Designing a minibinder for anti-sigma F factor

A phenylalanine at the end of a helix marks the binding site on anti-sigma F factor from Clostridium botulinum, with acidic side chains and an open strand edge nearby.

Target: MYENKMNLEFVSKSQNEAFARVAVAAFIAQLDPTIDEISDVKTAVSEAVTNSIIHGYENKEDGIIKIEVEICDGEVTIEITDNGKGIEDIPKVMEPLYTSRPDLERSGMGFTVMETFMDGLLVESEKEKGTRVRMKKKFNILS

Starting 63-residue binder: MKIRYEVDRDASSPARIELREEMRRLRREAEEAGVPEELARRLIRAAAAALQSDGSGRVEVER

The two are predicted to dock like this:
């Protein structure tokens, strides 16, 4: 049984989105993923962190974003947590192109993209307390 | 009020495998063409929405 865990914490500056996806990709590299699998995770992490920056913290740069990554027997669990404004209407935000801030982001909140590239998605949110996004992906372990 | 949304996909489904592969190809093509990142994100989101054929998510509301 192989287990590993990593935690990241950073402020909600837009520059940190690229750092976050690269850091997560570097951590999961120990599973020898394919290029497509790494790209899938980077894309999903990018969408989740962008949601925290734009929709959670409304581009304020002093919010805290936490990422926890766990590996257990080839399954990766990625959990991204913010303490921003939260989501009031999950059915509405799950519509593919819905956005709570069209003046900041016009292409939706990316949950459909996360669902496409990951194997599981759990979103928990409470108004004025923040949002937690948990994604899971099983990697091909053929060795 | 606490809201919870959960999706658990069957990764072996032929339809889900095909959707993922099409989206991977689009992502690669946008990157190779040098599409600006913001436009590429809009294209990927629109394509995912257009290709999505079922809604398997569940929503729970707690008071």
């Amino acid at each position: 049984m192989y287990e590993n865990k990593m935690n990241l914490e950073f402020v909600s500056k837009s520059q940190n989105e690229a750092f976050a996806r690269v850091a997560v990709a570097a951590f999961i590299a120990q599973l020898d993923p394919t290029i497509d699998e790494i790209s899938d995770v980077k894309t999903a992490v990018s969408e989740a962190v962008t949601n925290s920056i734009i929709h959670g913290y409304e581009n304020k740069e002093d919010g805290i974003i936490k990422i926890e990554v766990e590996i257990c027997d080839g399954e990766v669990t990625i959990e991204i947590t913010d303490n921003g404004k939260g989501i009031e209407d999950i059915p509405k935000v799950m519509e593919p192109l819905y956005t709570s801030r069209p003046d900041l982001e016009r292409s939706g909140m990316g949950f459909t993209v996360m669902e496409t590239f990951m194997d599981g998605l759990l979103v928990e949110s409470e108004k004025e307390k923040g949002t937690r996004v948990r994604m899971k992906k099983k990697f091909n372990i053929l060795s | 009020m606490k809201i919870r949304y959960e999706v658990d996909r069957d990764a072996s489904s032929p339809a889900r495998i095909e959707l993922r592969e099409e989206m991977r190809r689009l992502r690669r093509e946008a990157e190779e063409a040098g599409v600006p990142e913001e436009l590429a994100r809009r294209l990927i989101r629109a394509a995912a929405a257009a290709l999505q054929s079922d809604g398997s998510g569940r929503v729970e509301v707690e008071r």

All structures and binding outcomes here are computed predictions, not laboratory measurements. Each variant is compared with the parent sequence, the best design so far. Residues belong to the binder unless marked as the target's.

Variant 1. Does K2R+R9Y+R45Q disrupt association with the target? Result: Yes, predicted association is severely disrupted, and no reliable pose emerges. In the parent, R9 on strand 1 and R45 on helix 2 form salt bridges with target E115 and E47 respectively, while K2 only grazes the surface. Losing those charges may matter, but no mutation is isolated.

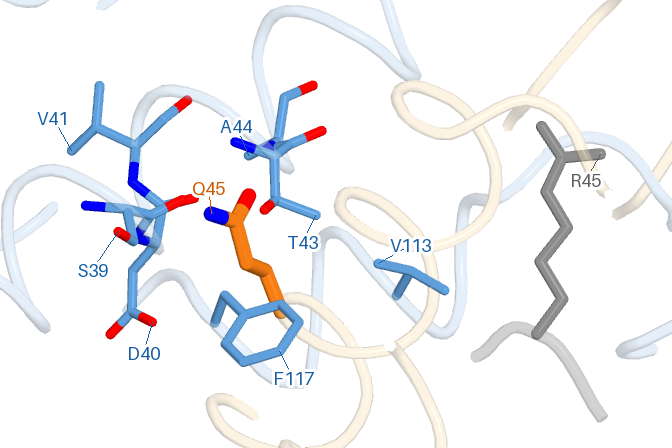
R45Q on the parent's pose near target T43, V113 and F117, with the old side chain gray, the new orange and target residues blue. Dashes in these pictures mark polar contacts in a single prediction; the discussion ignores those that don't recur across predictions.

Variant 2. Does R4Y+M23I+Q52T weaken or strengthen binding? Result: It weakens predicted binding. On strand 1, Y4 still lies against target L122 and E124 but cannot form arginine's salt bridge to E124. On helix 1, I23 keeps target F117 but loses T116. Loop position 52 makes little contact either way.

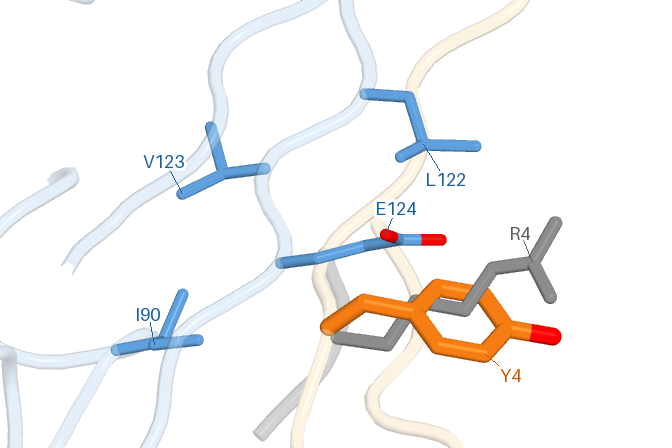
R4Y beside target L122, V123 and E124.

Variant 3. Is R20M+M23F+R24T enhancing, neutral or detrimental to affinity? Result: Strongly detrimental in the prediction, leaving no dependable pose. On the parent's helix 1, R20 and R24 pair with target D119 and D40, and M23 rests against target T116 and F117. Removing two charges while adding bulk probably suits this acidic patch poorly.

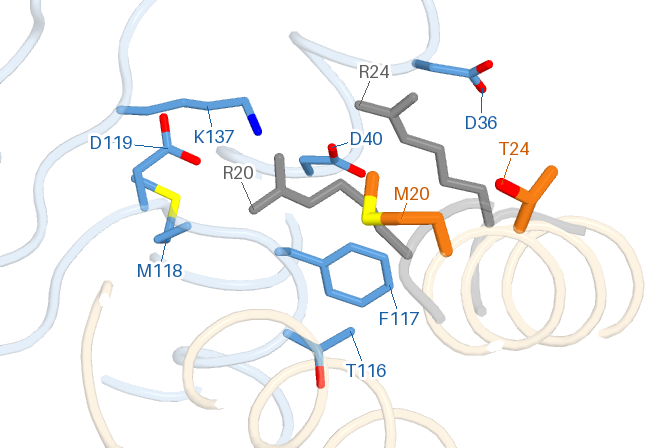
R20M+R24T on the parent's pose near target D36, D40, F117 and D119.

Variant 4. Does G57R disrupt association? Result: No, predicted association is promoted. The loop glycine has no lasting contact, whereas arginine reaches target E115. This new salt bridge likely explains the gain, and G57R joins the parent sequence.

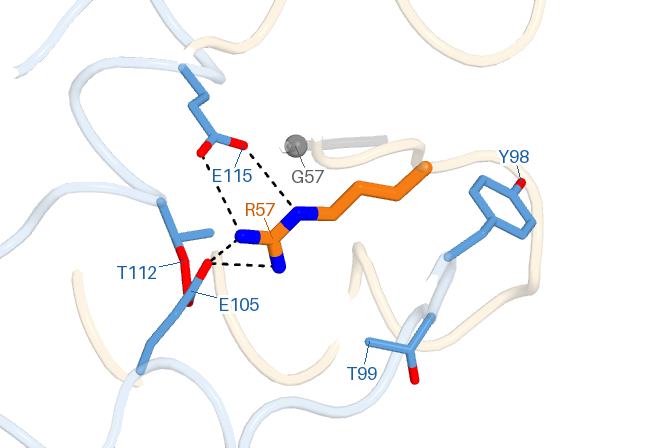
G57R near target E105 and E115, with the old binder laid onto the new pose.

Variant 5. Does Y5F+R27H+R57K weaken or strengthen binding? Result: It greatly weakens modelled binding. Lacking a hydroxyl, F5 on strand 1 loses the hydrogen bond to target E115. The shorter H27 on helix 1 gives up a salt bridge to target D40 and hydrogen bonds to target S39 and T43. K57 keeps its bridge, making it the less likely cause.

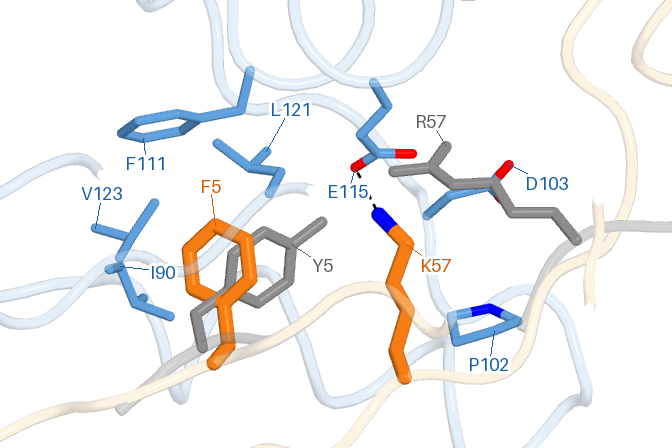
Y5F+R57K near target I90, E115 and V123.

Variant 6. Is R16H+Q52R enhancing, neutral or detrimental? Result: Enhancing for predicted affinity. On helix 1, H16 trades hydrogen bonds to the target backbone for packing against target T116. R52 touches target T112, as glutamine does. These contacts do not clearly explain the gain. Both mutations carry forward.

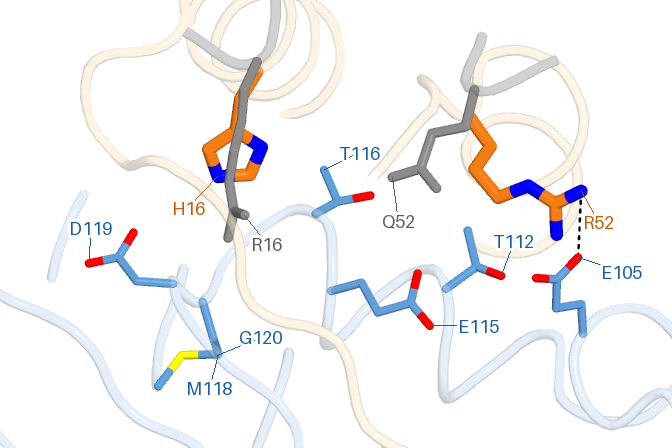
R16H+Q52R near target T112, E115 and T116.

Variant 7. Does E37D+R57A disrupt association? Result: Yes, computed association is disrupted. D37 on helix 2 preserves the salt bridge to target R21, but A57 loses the one to target E115. Together with variant 4, this points to position 57.

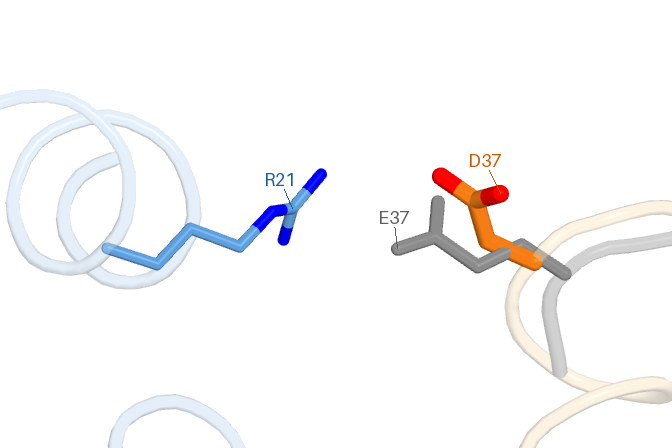
E37D beside target R21.

Variant 8. Does A48F weaken or strengthen binding? Result: It sharply weakens predicted binding. A48 on helix 2 sits against target T112 and V113, while phenylalanine holds no stable contact. The ring is probably too large for the space between these helices.

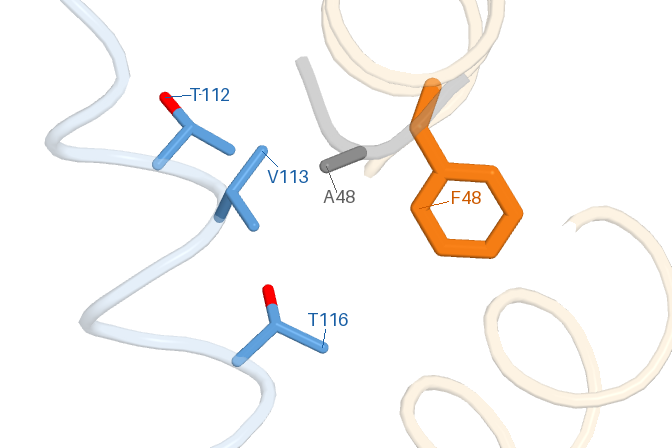
A48F near target T112, V113 and T116.

Variant 9. Is L19R+V59L+V61I enhancing, neutral or detrimental? Result: Enhancing for modelled affinity. On strand 2, the longer L59 reaches target I90, a plausible hydrophobic gain, while I61 makes no lasting contact. Position 19 on helix 1 still only brushes target T116, and nearby H16 gains hydrogen bonds to target M118 and D119. Credit cannot be divided, and all three mutations are kept.

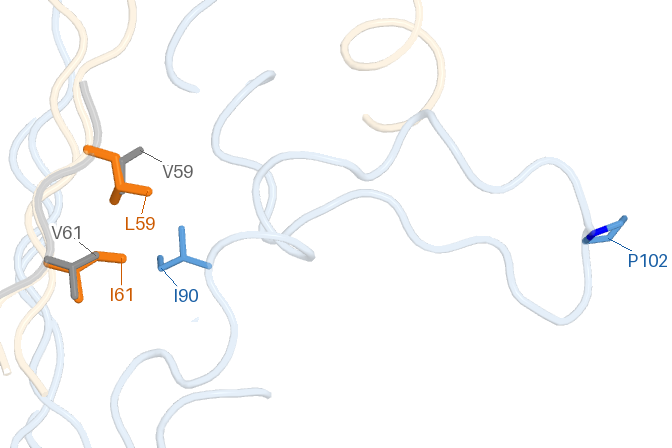
V59L+V61I near target I90 and P102.

Variant 10. Does R4K+A11M disrupt association? Result: Yes, predicted association is disrupted. K4 stays positive yet loses the salt bridge to target E124, perhaps for lack of reach. In the loop, M11 loses alanine's contact with target K138. R9 and H16 also lose hydrogen bonds to target D119.

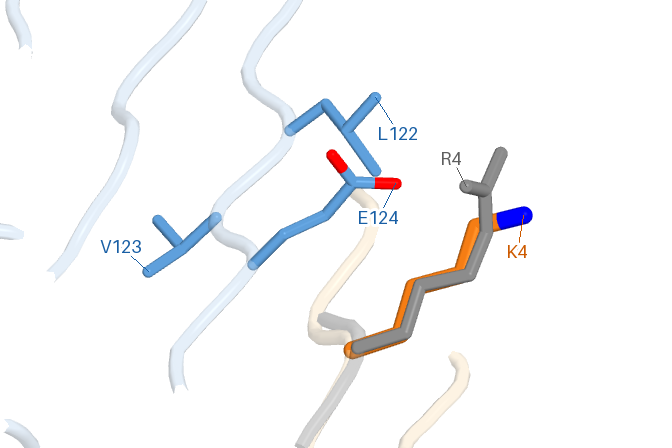
R4K beside target L122, V123 and E124.

Variant 11. Does R4H+R24F+R57F weaken or strengthen binding? Result: It drastically weakens computed binding, with no trustworthy pose. The parent's three arginines pair with target E124, D40 and E115 respectively. Largely uncharged rings presumably cannot replace those salt bridges.

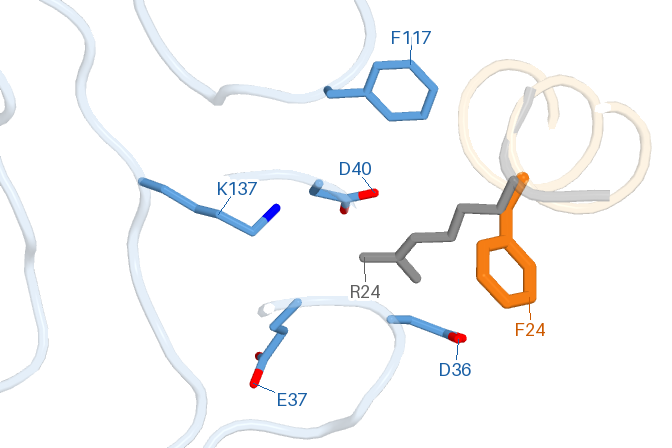
R24F near target D36, D40 and K137.

Variant 12. Is E6D enhancing, neutral or detrimental? Result: Detrimental to predicted affinity. Both side chains touch target L122, but R9 and H16 lose hydrogen bonds to target D119. Aspartate favors strands less than glutamate does, so it may loosen strand 1.

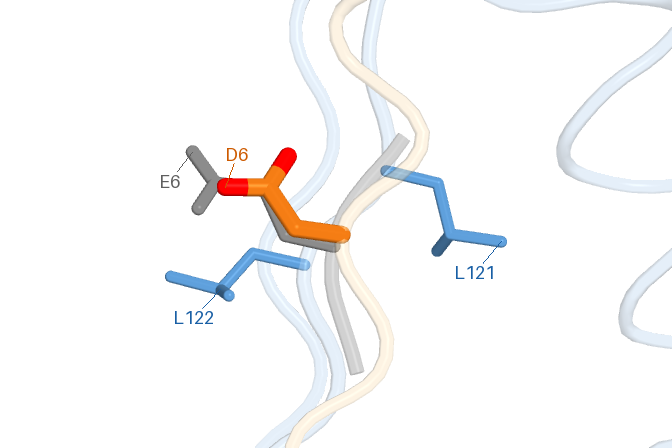
E6D beside target L121 and L122.

Variant 13. Does E6T+A50F disrupt association? Result: Yes, modelled association is badly disrupted. T6 only skims target L122, and H16 loses its hydrogen bonds to target M118 and D119. Threonine suits strands, so side-chain length may better explain both results at position 6. Position 50 on helix 2 has no stable target contact, though a ring there could disturb the binder's fold.

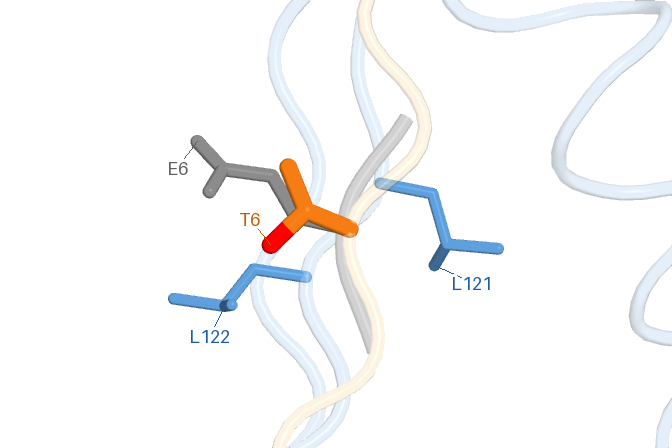
E6T beside target L121 and L122.

Variant 14. Does I3H+A11H+H16F weaken or strengthen binding? Result: It weakens predicted binding. On strand 1, H3 exchanges packing against target I87 for a hydrogen bond to the backbone of target E88. H11 gains one to target D119, but F16 cannot make histidine's bonds, and Y5 and R9 each lose one. The losses apparently outweigh the gains.

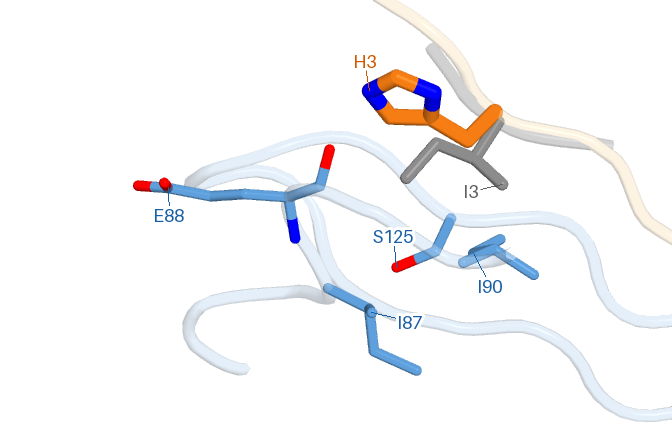
I3H among target I87, E88, I90 and S125.

Variant 15. Is M23L+A49L enhancing, neutral or detrimental? Result: Enhancing for computed affinity. L23 preserves contact with target T116 and F117. On helix 2, position 49 moves from target L97 to E105 and R106, while I3 and Y5 gain contacts with target L104 and E105 respectively. Engaging this target loop may be the benefit, though neither mutation is tested alone. Both carry forward.

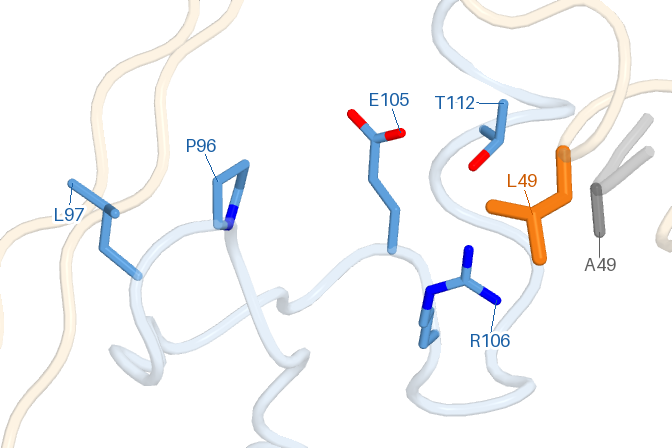
A49L near target L97, E105 and R106.

Variant 16. Does S12T+I17T+A48V disrupt association? Result: Yes, predicted association is heavily disrupted. Loop residue T12 loses a faint contact with target I141, and T17 on helix 1 loses target S143. V48 still meets target T112 and V113, yet M1 and I3 shed contacts. As in variant 8, bulk at position 48 may displace the binder, although the threonines could contribute.

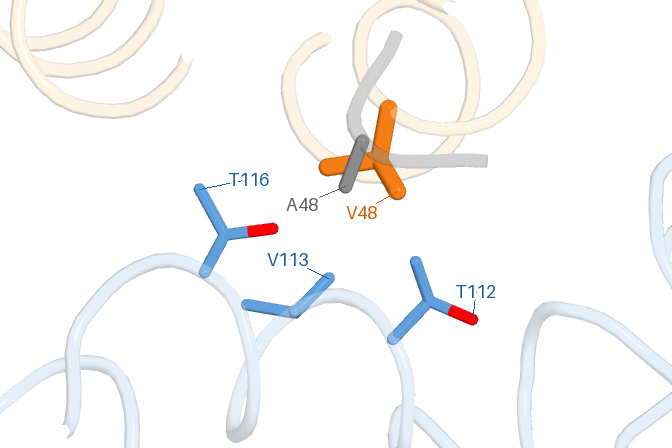
A48V near target T112, V113 and T116.

Variant 17. Does R45Q weaken or strengthen binding? Result: Neither; predicted binding is about steady, and the parent sequence stays. Glutamine replaces the salt bridge to target E47 with a hydrogen bond and still touches target G110 and V113. This suggests that variant 1 suffers more from K2R or R9Y, although its parent differs.

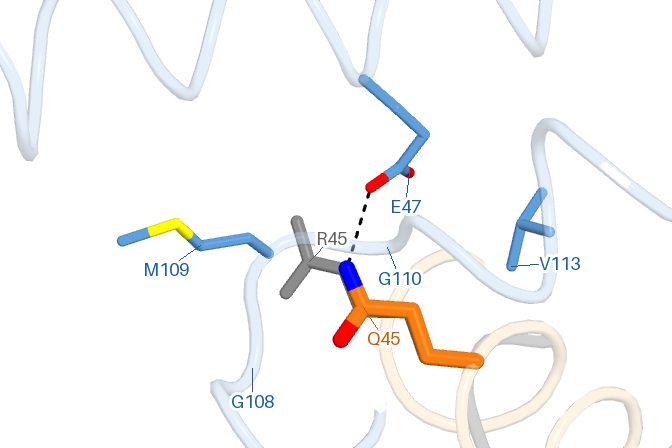
R45Q near target E47, G110 and V113.

The best design overall is variant 15, which carries R16H+L19R+M23L+A49L+Q52R+G57R+V59L+V61I. It is predicted to bind far better than the start, with a confidently modelled interface.

Final binder: MKIRYEVDRDASSPAHIERREELRRLRREAEEAGVPEELARRLIRAAALALRSDGSRRLEIER

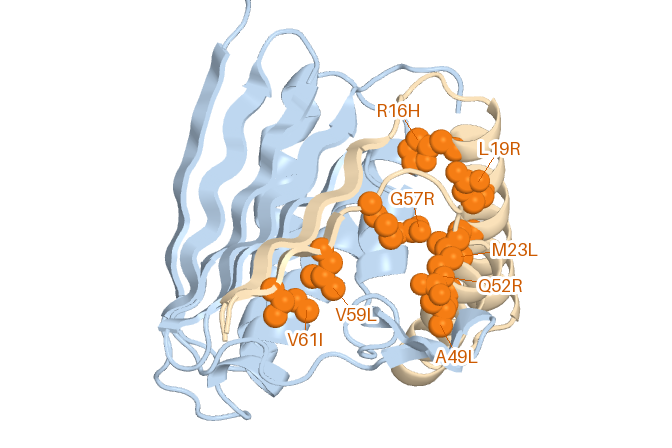
The final complex, with the target pale blue, the binder pale orange and side chains that differ from the start as orange spheres.

The predictions favor a binder whose first strand pairs with the target backbone from D119 to K127. Along it, they prefer hydrophobic I3 against target I87 and I90, R4 reaching target E124, glutamate at position 6, and Y5 and R9 bonding to target E115.

They also favor arginines facing the target's acids: R20 at D119, R24 and R27 at D40, and R57, the only gain shown by a single mutation, at E115 and E105. H16 supplies hydrogen bonds, while leucines at 23, 49 and 59 cover target F117, the target's E105 loop and target I90 respectively. Position 48 is best left as alanine, and position 45 tolerates glutamine.

The predictions argue against adding bulk at position 48, shortening E6, or stripping the arginines from strand 1, helix 1 and position 57, though much of this evidence comes from combined mutations.